User: The target is Immunity protein 26 of a Bacteroidales polymorphic toxin system: MAKRIITRIGDVFEVQLDNCKKYIQYIANDMTQLNSNVIRAFVEEYPLGYSPILENITAGKVDFYAHTVLRWGIQSGLWYKVGRISFEEDVNVLFRTYDEDGYVPVSKRWLVWKINQPMKFVGELRGENRDAEIGLVINPDEIFERIKSGVYKTRFPCF

The starting binder is a nanobody: QVQLQESGGGLVQPGGSLRLSCAASGFAFIKRINYWVRQAPEKGLEWVSTIFGKMNHKYYKDSVKGRFTVSRDNAKNTLYLQMNSLKPEDAAQYYCATLDVSEDQYEYRGQGTQVTVSS

Predicted structure:
Amino acid sequence: MAKRIITRIGDVFEVQLDNCKKYIQYIANDMTQLNSNVIRAFVEEYPLGYSPILENITAGKVDFYAHTVLRWGIQSGLWYKVGRISFEEDVNVLFRTYDEDGYVPVSKRWLVWKINQPMKFVGELRGENRDAEIGLVINPDEIFERIKSGVYKTRFPCF
Amino acid sequence: QVQLQESGGGLVQPGGSLRLSCAASGFAFIKRINYWVRQAPEKGLEWVSTIFGKMNHKYYKDSVKGRFTVSRDNAKNTLYLQMNSLKPEDAAQYYCATLDVSEDQYEYRGQGTQVTVSS
Repeated sequence: MAKRIITRIGDVFEVQLDNCKKYIQYIANDMTQLNSNVIRAFVEEYPLGYSPILENITAGKVDFYAHTVLRWGIQSGLWYKVGRISFEEDVNVLFRTYDEDGYVPVSKRWLVWKINQPMKFVGELRGENRDAEIGLVINPDEIFERIKSGVYKTRFPCF
Repeated sequence: QVQLQESGGGLVQPGGSLRLSCAASGFAFIKRINYWVRQAPEKGLEWVSTIFGKMNHKYYKDSVKGRFTVSRDNAKNTLYLQMNSLKPEDAAQYYCATLDVSEDQYEYRGQGTQVTVSS
């Protein structure tokens, strides 16, 4: 009988790479835009045999934020829950998407939003908007790839 | 009560086209993640395509990019998969599925519709 998968905001997940492990945390659902989980991924790498304290993990430096579906990553064996640390902070991360008919290599028609806030058309990205994370629901295998290699495989227009 | 009903499967020659439909009741597609998965005999479920949010962002498995198009008609509460240039490896039972990440629930999935590709 298949085990029910339960995820709650604050859950911390371990991602095992070839020679190290890294961590991500479930921090929000973004229900005004992508109807998906929002995660933060931490910079720190740990040896495979080491069991870090959760509080130290979540106090660490954030590498990136992303939208994804956490339970698909659990089902695919890409990460597993190791505990939960309460997360009640407002996060000042921006996400971006583009308003074009189909794929273009470069866009000047951007929209940005904060988690659970209205999307705002900004046209060209300027100032802090240039730091916005990609505003797509990223499949867990692409999250894993970014954790491993530092880049997404999915192509997204440049600004 | 969440219900999903797939239709549009059938027998087609290689290179042919089919359009799958998935009618939903008991919920609104626009408030959920909506996707297609498929299962060939003695294989696991394989993700095919996803459509997200009000912006209708669309994602595809690499092997179907350029051949398949996912879409959604919110007024009819219906999800579609247009399949062009069909190959024998596309033959499978195709399922429409939906998920609300804000609630603890199983993936809801229809009964499926069979796609057969043969000469």

Where do they meet?

Model: The binder's CDR1 lies against target N35, S36 and W72. CDR2 covers target T97, M119, L136 and V137, while CDR3 reaches target R4, S36, R71 and W72. Numbering is sequential along each chain, without an antibody scheme. The structures and binding effects described here, however plausible, are computed rather than measured.

User: What do I30K, H57R and V101I do?

Model: Binder I30 makes a backbone hydrogen bond to target N35, H57 hydrogen-bonds to target T97 and touches L136, and V101 rests on target S36. The candidate is predicted to bind worse, so the starting design remains the incumbent, the best so far. No reliable pose emerges to show which change is responsible.

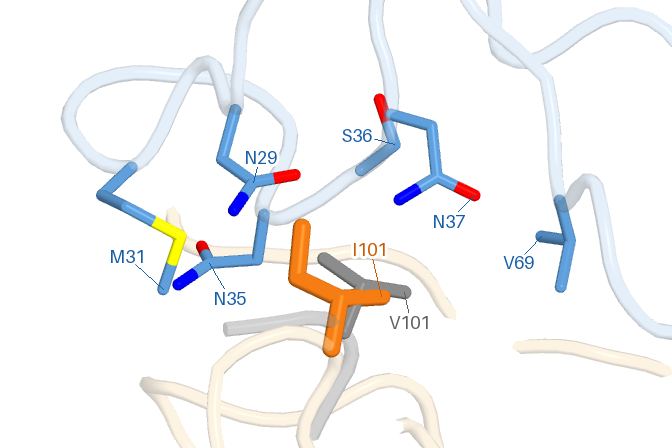
V101I is shown near target S36 and N37, with the old side chain gray, the new one orange and target residues blue. In every panel, a dashed line is a polar contact in that particular model; the discussion ignores those that don't recur across predictions.

User: What about Y59F, E103I and D104N?

Model: Binder Y59 leans on target L136, E103 has no lasting contact, and D104 forms a salt bridge with target R4. Predicted affinity falls sharply. The placement is uncertain, but removing negative charge may weaken CDR3's attraction to that arginine.

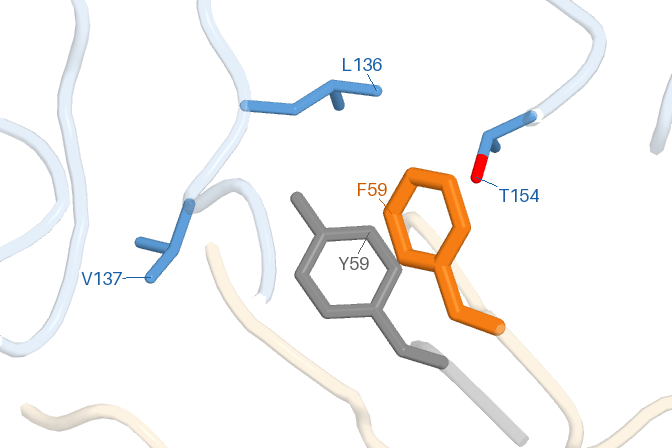
Y59F is shown beside target L136 and V137.

User: And R32S, I33Q and D104Q?

Model: Binder R32 grazes target N35, I33 nestles against target N35, S36 and W72, and D104 pairs with target R4. The set is predicted to be very harmful. There is no dependable pose, though losing both hydrophobic packing and a charge pair is a plausible cause.

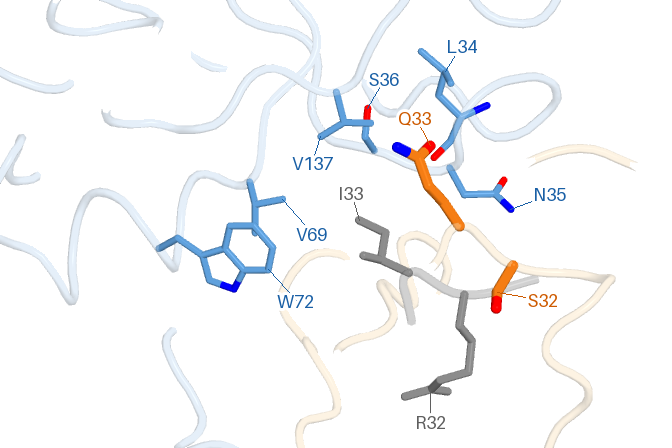
I33Q and R32S appear with target N35, S36 and W72.

User: How do R32V, I33Y and V101H fare?

Model: Binder R32 and I33 sit by target N35, with I33 also reaching target S36 and W72, and V101 meets target S36. This candidate is predicted to bind much worse. Its contacts are unresolved; the rings may be too bulky for spaces that aliphatic side chains occupy.

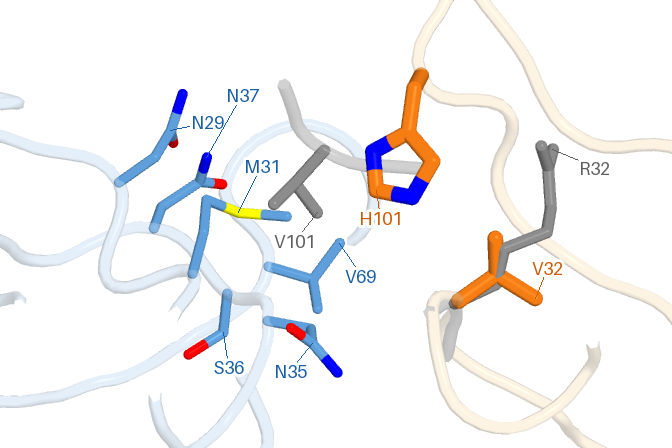
V101H and R32V are overlaid on the incumbent's pose near target N35, S36 and N37.

User: What happens with M55I, L99D and Y106H?

Model: Binder M55 contacts target T97 and M119, L99 lies against target R71 and W72, and Y106 rests on target R4. Predicted affinity drops steeply. No trustworthy pose results, but a carboxylate could be a poor substitute for leucine beside a tryptophan.

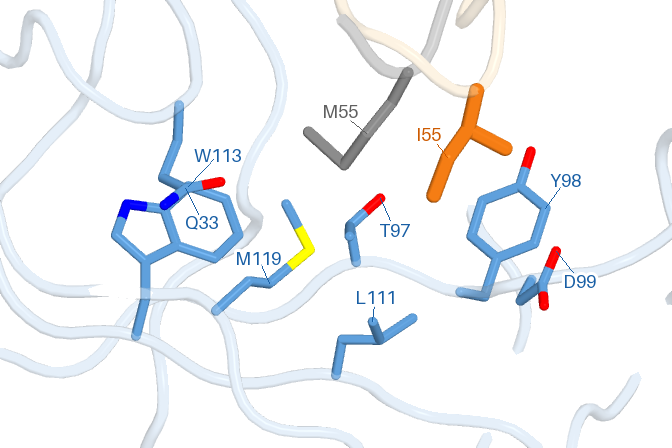
M55I is shown with target T97, D99 and M119.

User: And S102L, D104W and Y106Q?

Model: Binder S102 brushes target N29, while D104 and Y106 hold target R4 through charge and packing, respectively. The changes are predicted to be harmful. The binder's position is unclear, so a weaker grip on that arginine is only an inference.

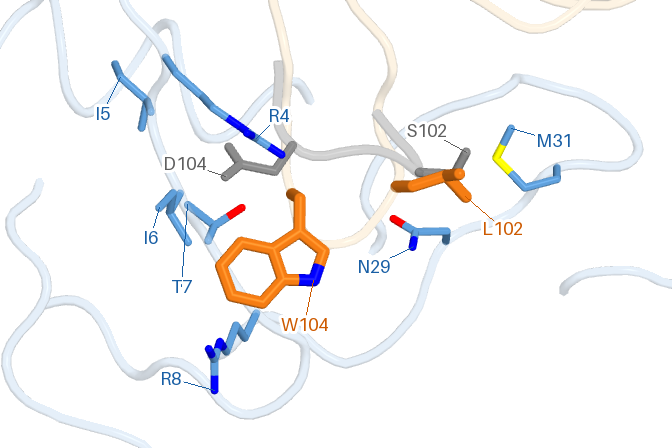
D104W and S102L appear near target R4, N29 and M31.

User: What comes of I33N, G53L and H57F?

Model: Binder I33 touches target N35, S36 and W72, G53 just reaches target N35, and H57 bonds to target T97 and contacts L136. The candidate is predicted to bind far worse, with no convincing pose. Lost packing at binder position 33 or crowding at 53 could contribute, but neither is isolated.

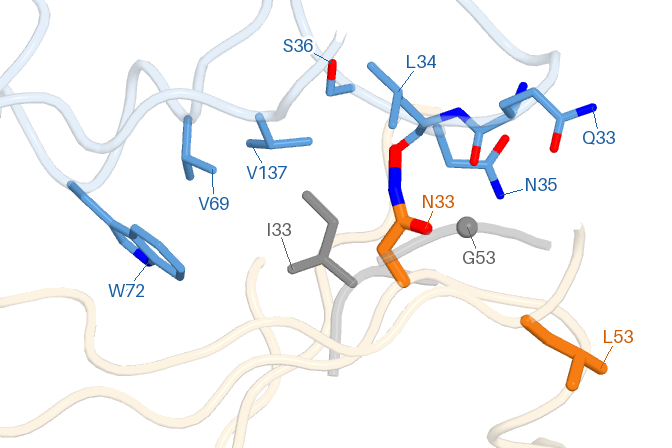
I33N and G53L are shown around target L34, N35 and W72.

User: What about K54S, M55G and H57M?

Model: Binder K54 skims target T32, M55 covers target T97 and M119, and H57 engages target T97 and L136. The combination is predicted to be very harmful. Its geometry is uncertain, but glycine offers no side chain for packing, and methionine is unlikely to replace histidine's hydrogen bond.

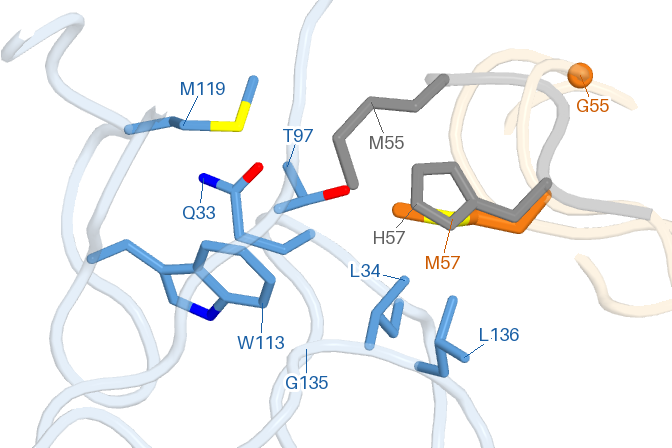
H57M and M55G are overlaid on the incumbent's pose beside target T97, M119 and L136.

User: And F52T, M55R and E103D?

Model: Binder F52 rests on target V137, M55 lies on target T97 and M119, and E103 has no stable partner. Predicted affinity rises, and this candidate becomes the incumbent.

Binder T52 hydrogen-bonds to the backbone of target L34, and R55 forms a salt bridge with target D99 while still touching M119. Binder D103 remains unengaged. Elsewhere, binder R32 gains a backbone hydrogen bond to target N35, and H57 trades target L136 for L34. Arginine probably suits this spot because its long stem preserves packing while its tip reaches the acid, though threonine may share the credit.

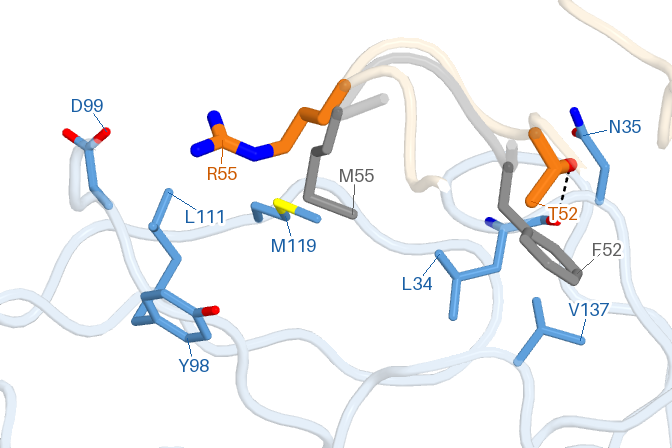
M55R and F52T appear with target L34, D99 and M119.

User: On that incumbent, what do Y35G, G53L and R55N do?

Model: Binder Y35 contacts target W72, G53 lightly meets target Q33, L34 and N35, and R55 engages target D99 and M119. The candidate is predicted to bind much worse. The pose moves, binder G35 and N55 have no lasting contacts, and L53 only grazes the target. Binder I30, R32 and I33 also let go of target N35. Removing aromatic packing and a salt bridge together probably unseats the loops.

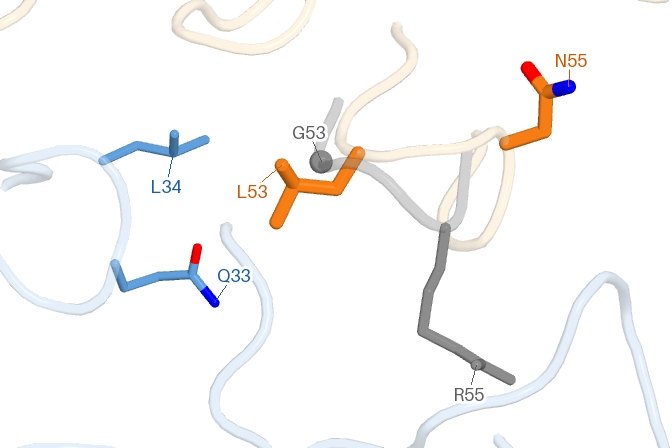
R55N and G53L are shown near target Q33 and L34, with the incumbent overlaid on the new pose.

User: How about I33S, T52S and H57F?

Model: Binder I33 sits against target N35, S36 and W72, while T52 bonds to target L34 and H57 leans on it. The set is predicted to be harmful. In a shifted pose, binder S33 and F57 make only glancing contacts and S52 holds none. Binder V37 reaches target W72, but the backbone bonds to target N35 vanish, as does R55's packing on target M119. The serines may be too small to seat the loops.

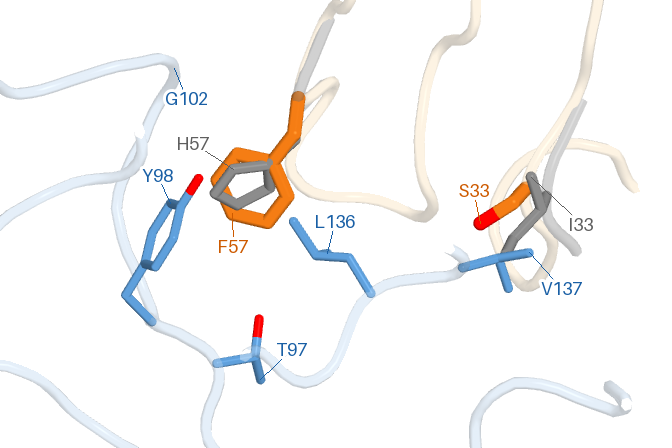
I33S and H57F appear near target T97, L136 and V137, with the incumbent overlaid on the new pose.

User: What about R32F, H57F and S102T?

Model: Binder R32 makes a backbone bond to target N35, H57 touches target L34, and S102 lies against target N29 and M31. This candidate is predicted to bind better and becomes the incumbent.

Binder F57 spreads across target L34, T97, M119 and L136, T102 keeps serine's partners, and F32 only brushes target N35. Binder D103 and D104 pick up salt bridges with target R4, and D104 bonds backbone to backbone with target I5. Phenylalanine plausibly suits the largely hydrophobic patch. However, H57F also occurs in two losing candidates, so any benefit may depend on the accompanying changes or be outweighed by them.

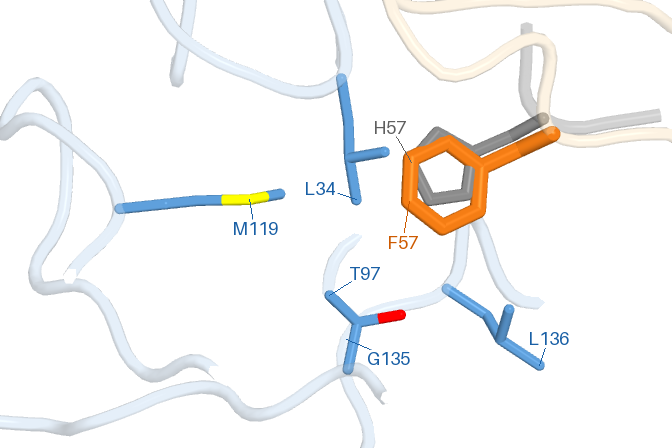
H57F is shown among target L34, T97, M119 and L136.

User: From there, what do F57Y, V101T and D104P do?

Model: Binder F57 occupies that patch, V101 meets target S36 and N37, and D104 engages target R4, I5 and I6. Predicted affinity falls sharply, and no reliable pose remains. Proline lacks both aspartate's charge and a backbone NH, which could disrupt CDR3, while the added hydroxyls may be costly to bury.

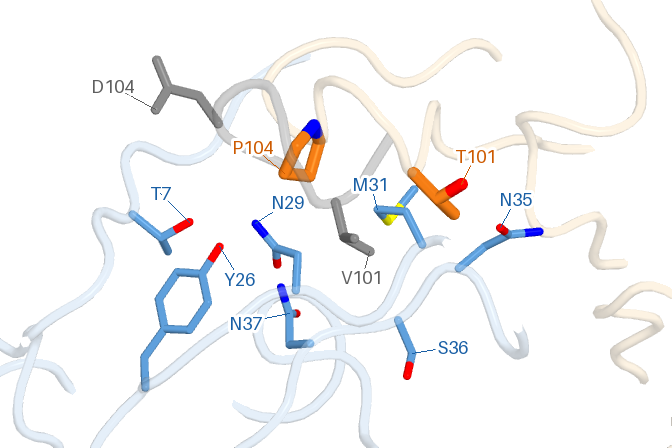
V101T and D104P are overlaid on the incumbent's pose near target T7, S36 and N37.

User: And T52S, D103E and Y106T?

Model: Binder T52 bonds to and rests on target L34, D103 holds target R4 by a salt bridge and a backbone bond, and Y106 lies along target K3 and R4. These changes are predicted to be very harmful.

Binder S52 keeps the hydrogen bond but loses the packing, and T106 hardly reaches the target. Binder E103 and D104 form salt bridges with target R8, and V101 gains a backbone bond to target Y26, but CDR3 gives up contacts with target I5, N29 and N37. The longer acid and missing ring may pull that loop out of register.

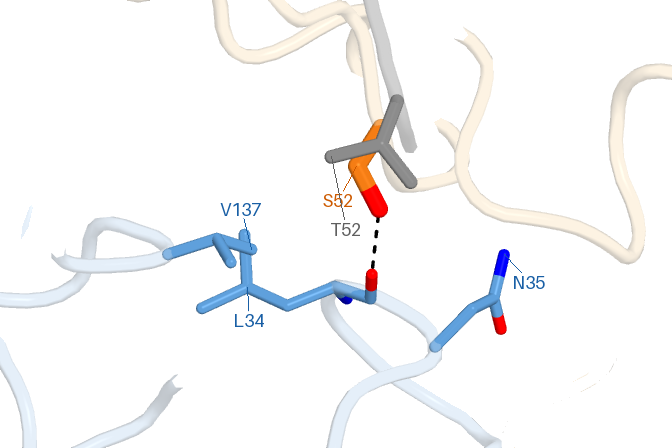
T52S is shown beside target L34, N35 and V137.

User: How do Y59L, D103V and Y106D fare?

Model: Binder Y59 touches target L136, D103 pairs with target R4, and Y106 covers target K3 and R4. The candidate is predicted to bind worse. Binder L59 contacts target V137 instead, V103 makes a backbone bond to target R71, and D106 makes only faint contacts. Binder D104 swaps its backbone bond from target I5 to R4, and Q105 loses target T7. Losing the salt bridge and aromatic packing probably loosens CDR3.

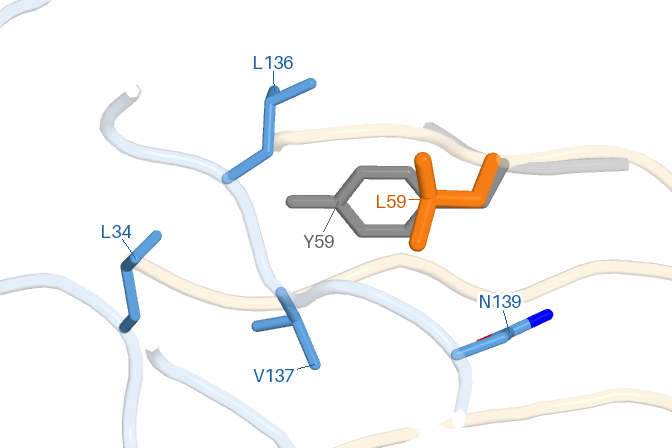
Y59L appears with target L136 and V137.

User: What about F29L, K31N and T50M?

Model: Binder F29 has no persistent contact, K31 grazes target M31 and N35, and T50 touches target W72. The set is predicted to be helpful, making this the incumbent. Binder M50 spans target W72 and V137, while L29 and N31 behave like their predecessors and E107 stops packing against target R71. Methionine's flexible, hydrophobic reach is the likeliest explanation, although no candidate isolates it.

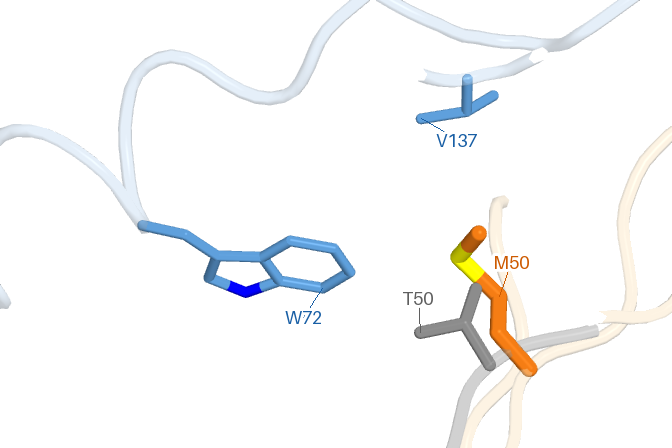
T50M is shown with target W72 and V137.

User: Which design is best overall?

Model: The incumbent carrying F29L, K31N, R32F, T50M, F52T, M55R, H57F, S102T and E103D is predicted to bind far better than the start, with a confidently modelled interface. Its sequence is: QVQLQESGGGLVQPGGSLRLSCAASGFALINFINYWVRQAPEKGLEWVSMITGKRNFKYYKDSVKGRFTVSRDNAKNTLYLQMNSLKPEDAAQYYCATLDVTDDQYEYRGQGTQVTVSS

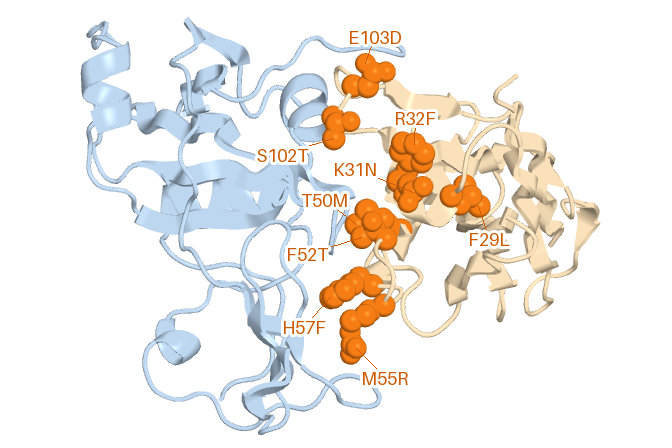
The whole complex shows the target in pale blue and the binder in pale orange, with side chains that differ from the start as orange spheres.

User: What does this target want from a binder?

Model: Around CDR1, the predictions favor backbone bonds from binder positions 30 and 32 to target N35, aliphatic I33 against target N35 and S36, and aromatic Y35 on target W72.

In CDR2, they favor hydrophobic M50 across target W72 and V137, small polar T52 at target L34, and positive R55 opposite target D99. Aromatic F57 covers target L34, T97 and M119, and Y59 covers target L136 and V137.

In CDR3, they favor hydrophobic L99 by target V69 and R71, compact V101 by target S36 and N37, and T102 by target N29 and M31. The short acids D103 and D104 and aromatic Y106 line the target's basic N-terminus. Polar Q105 bonds to target T7, N37 and R71, and acidic E107 pairs with target R71.

They disfavor replacing binder I33, V101, D104 or Y106, or putting leucine at 53. Every candidate doing so is predicted to bind worse, although the changes always come in groups, leaving each one's individual cost uncertain.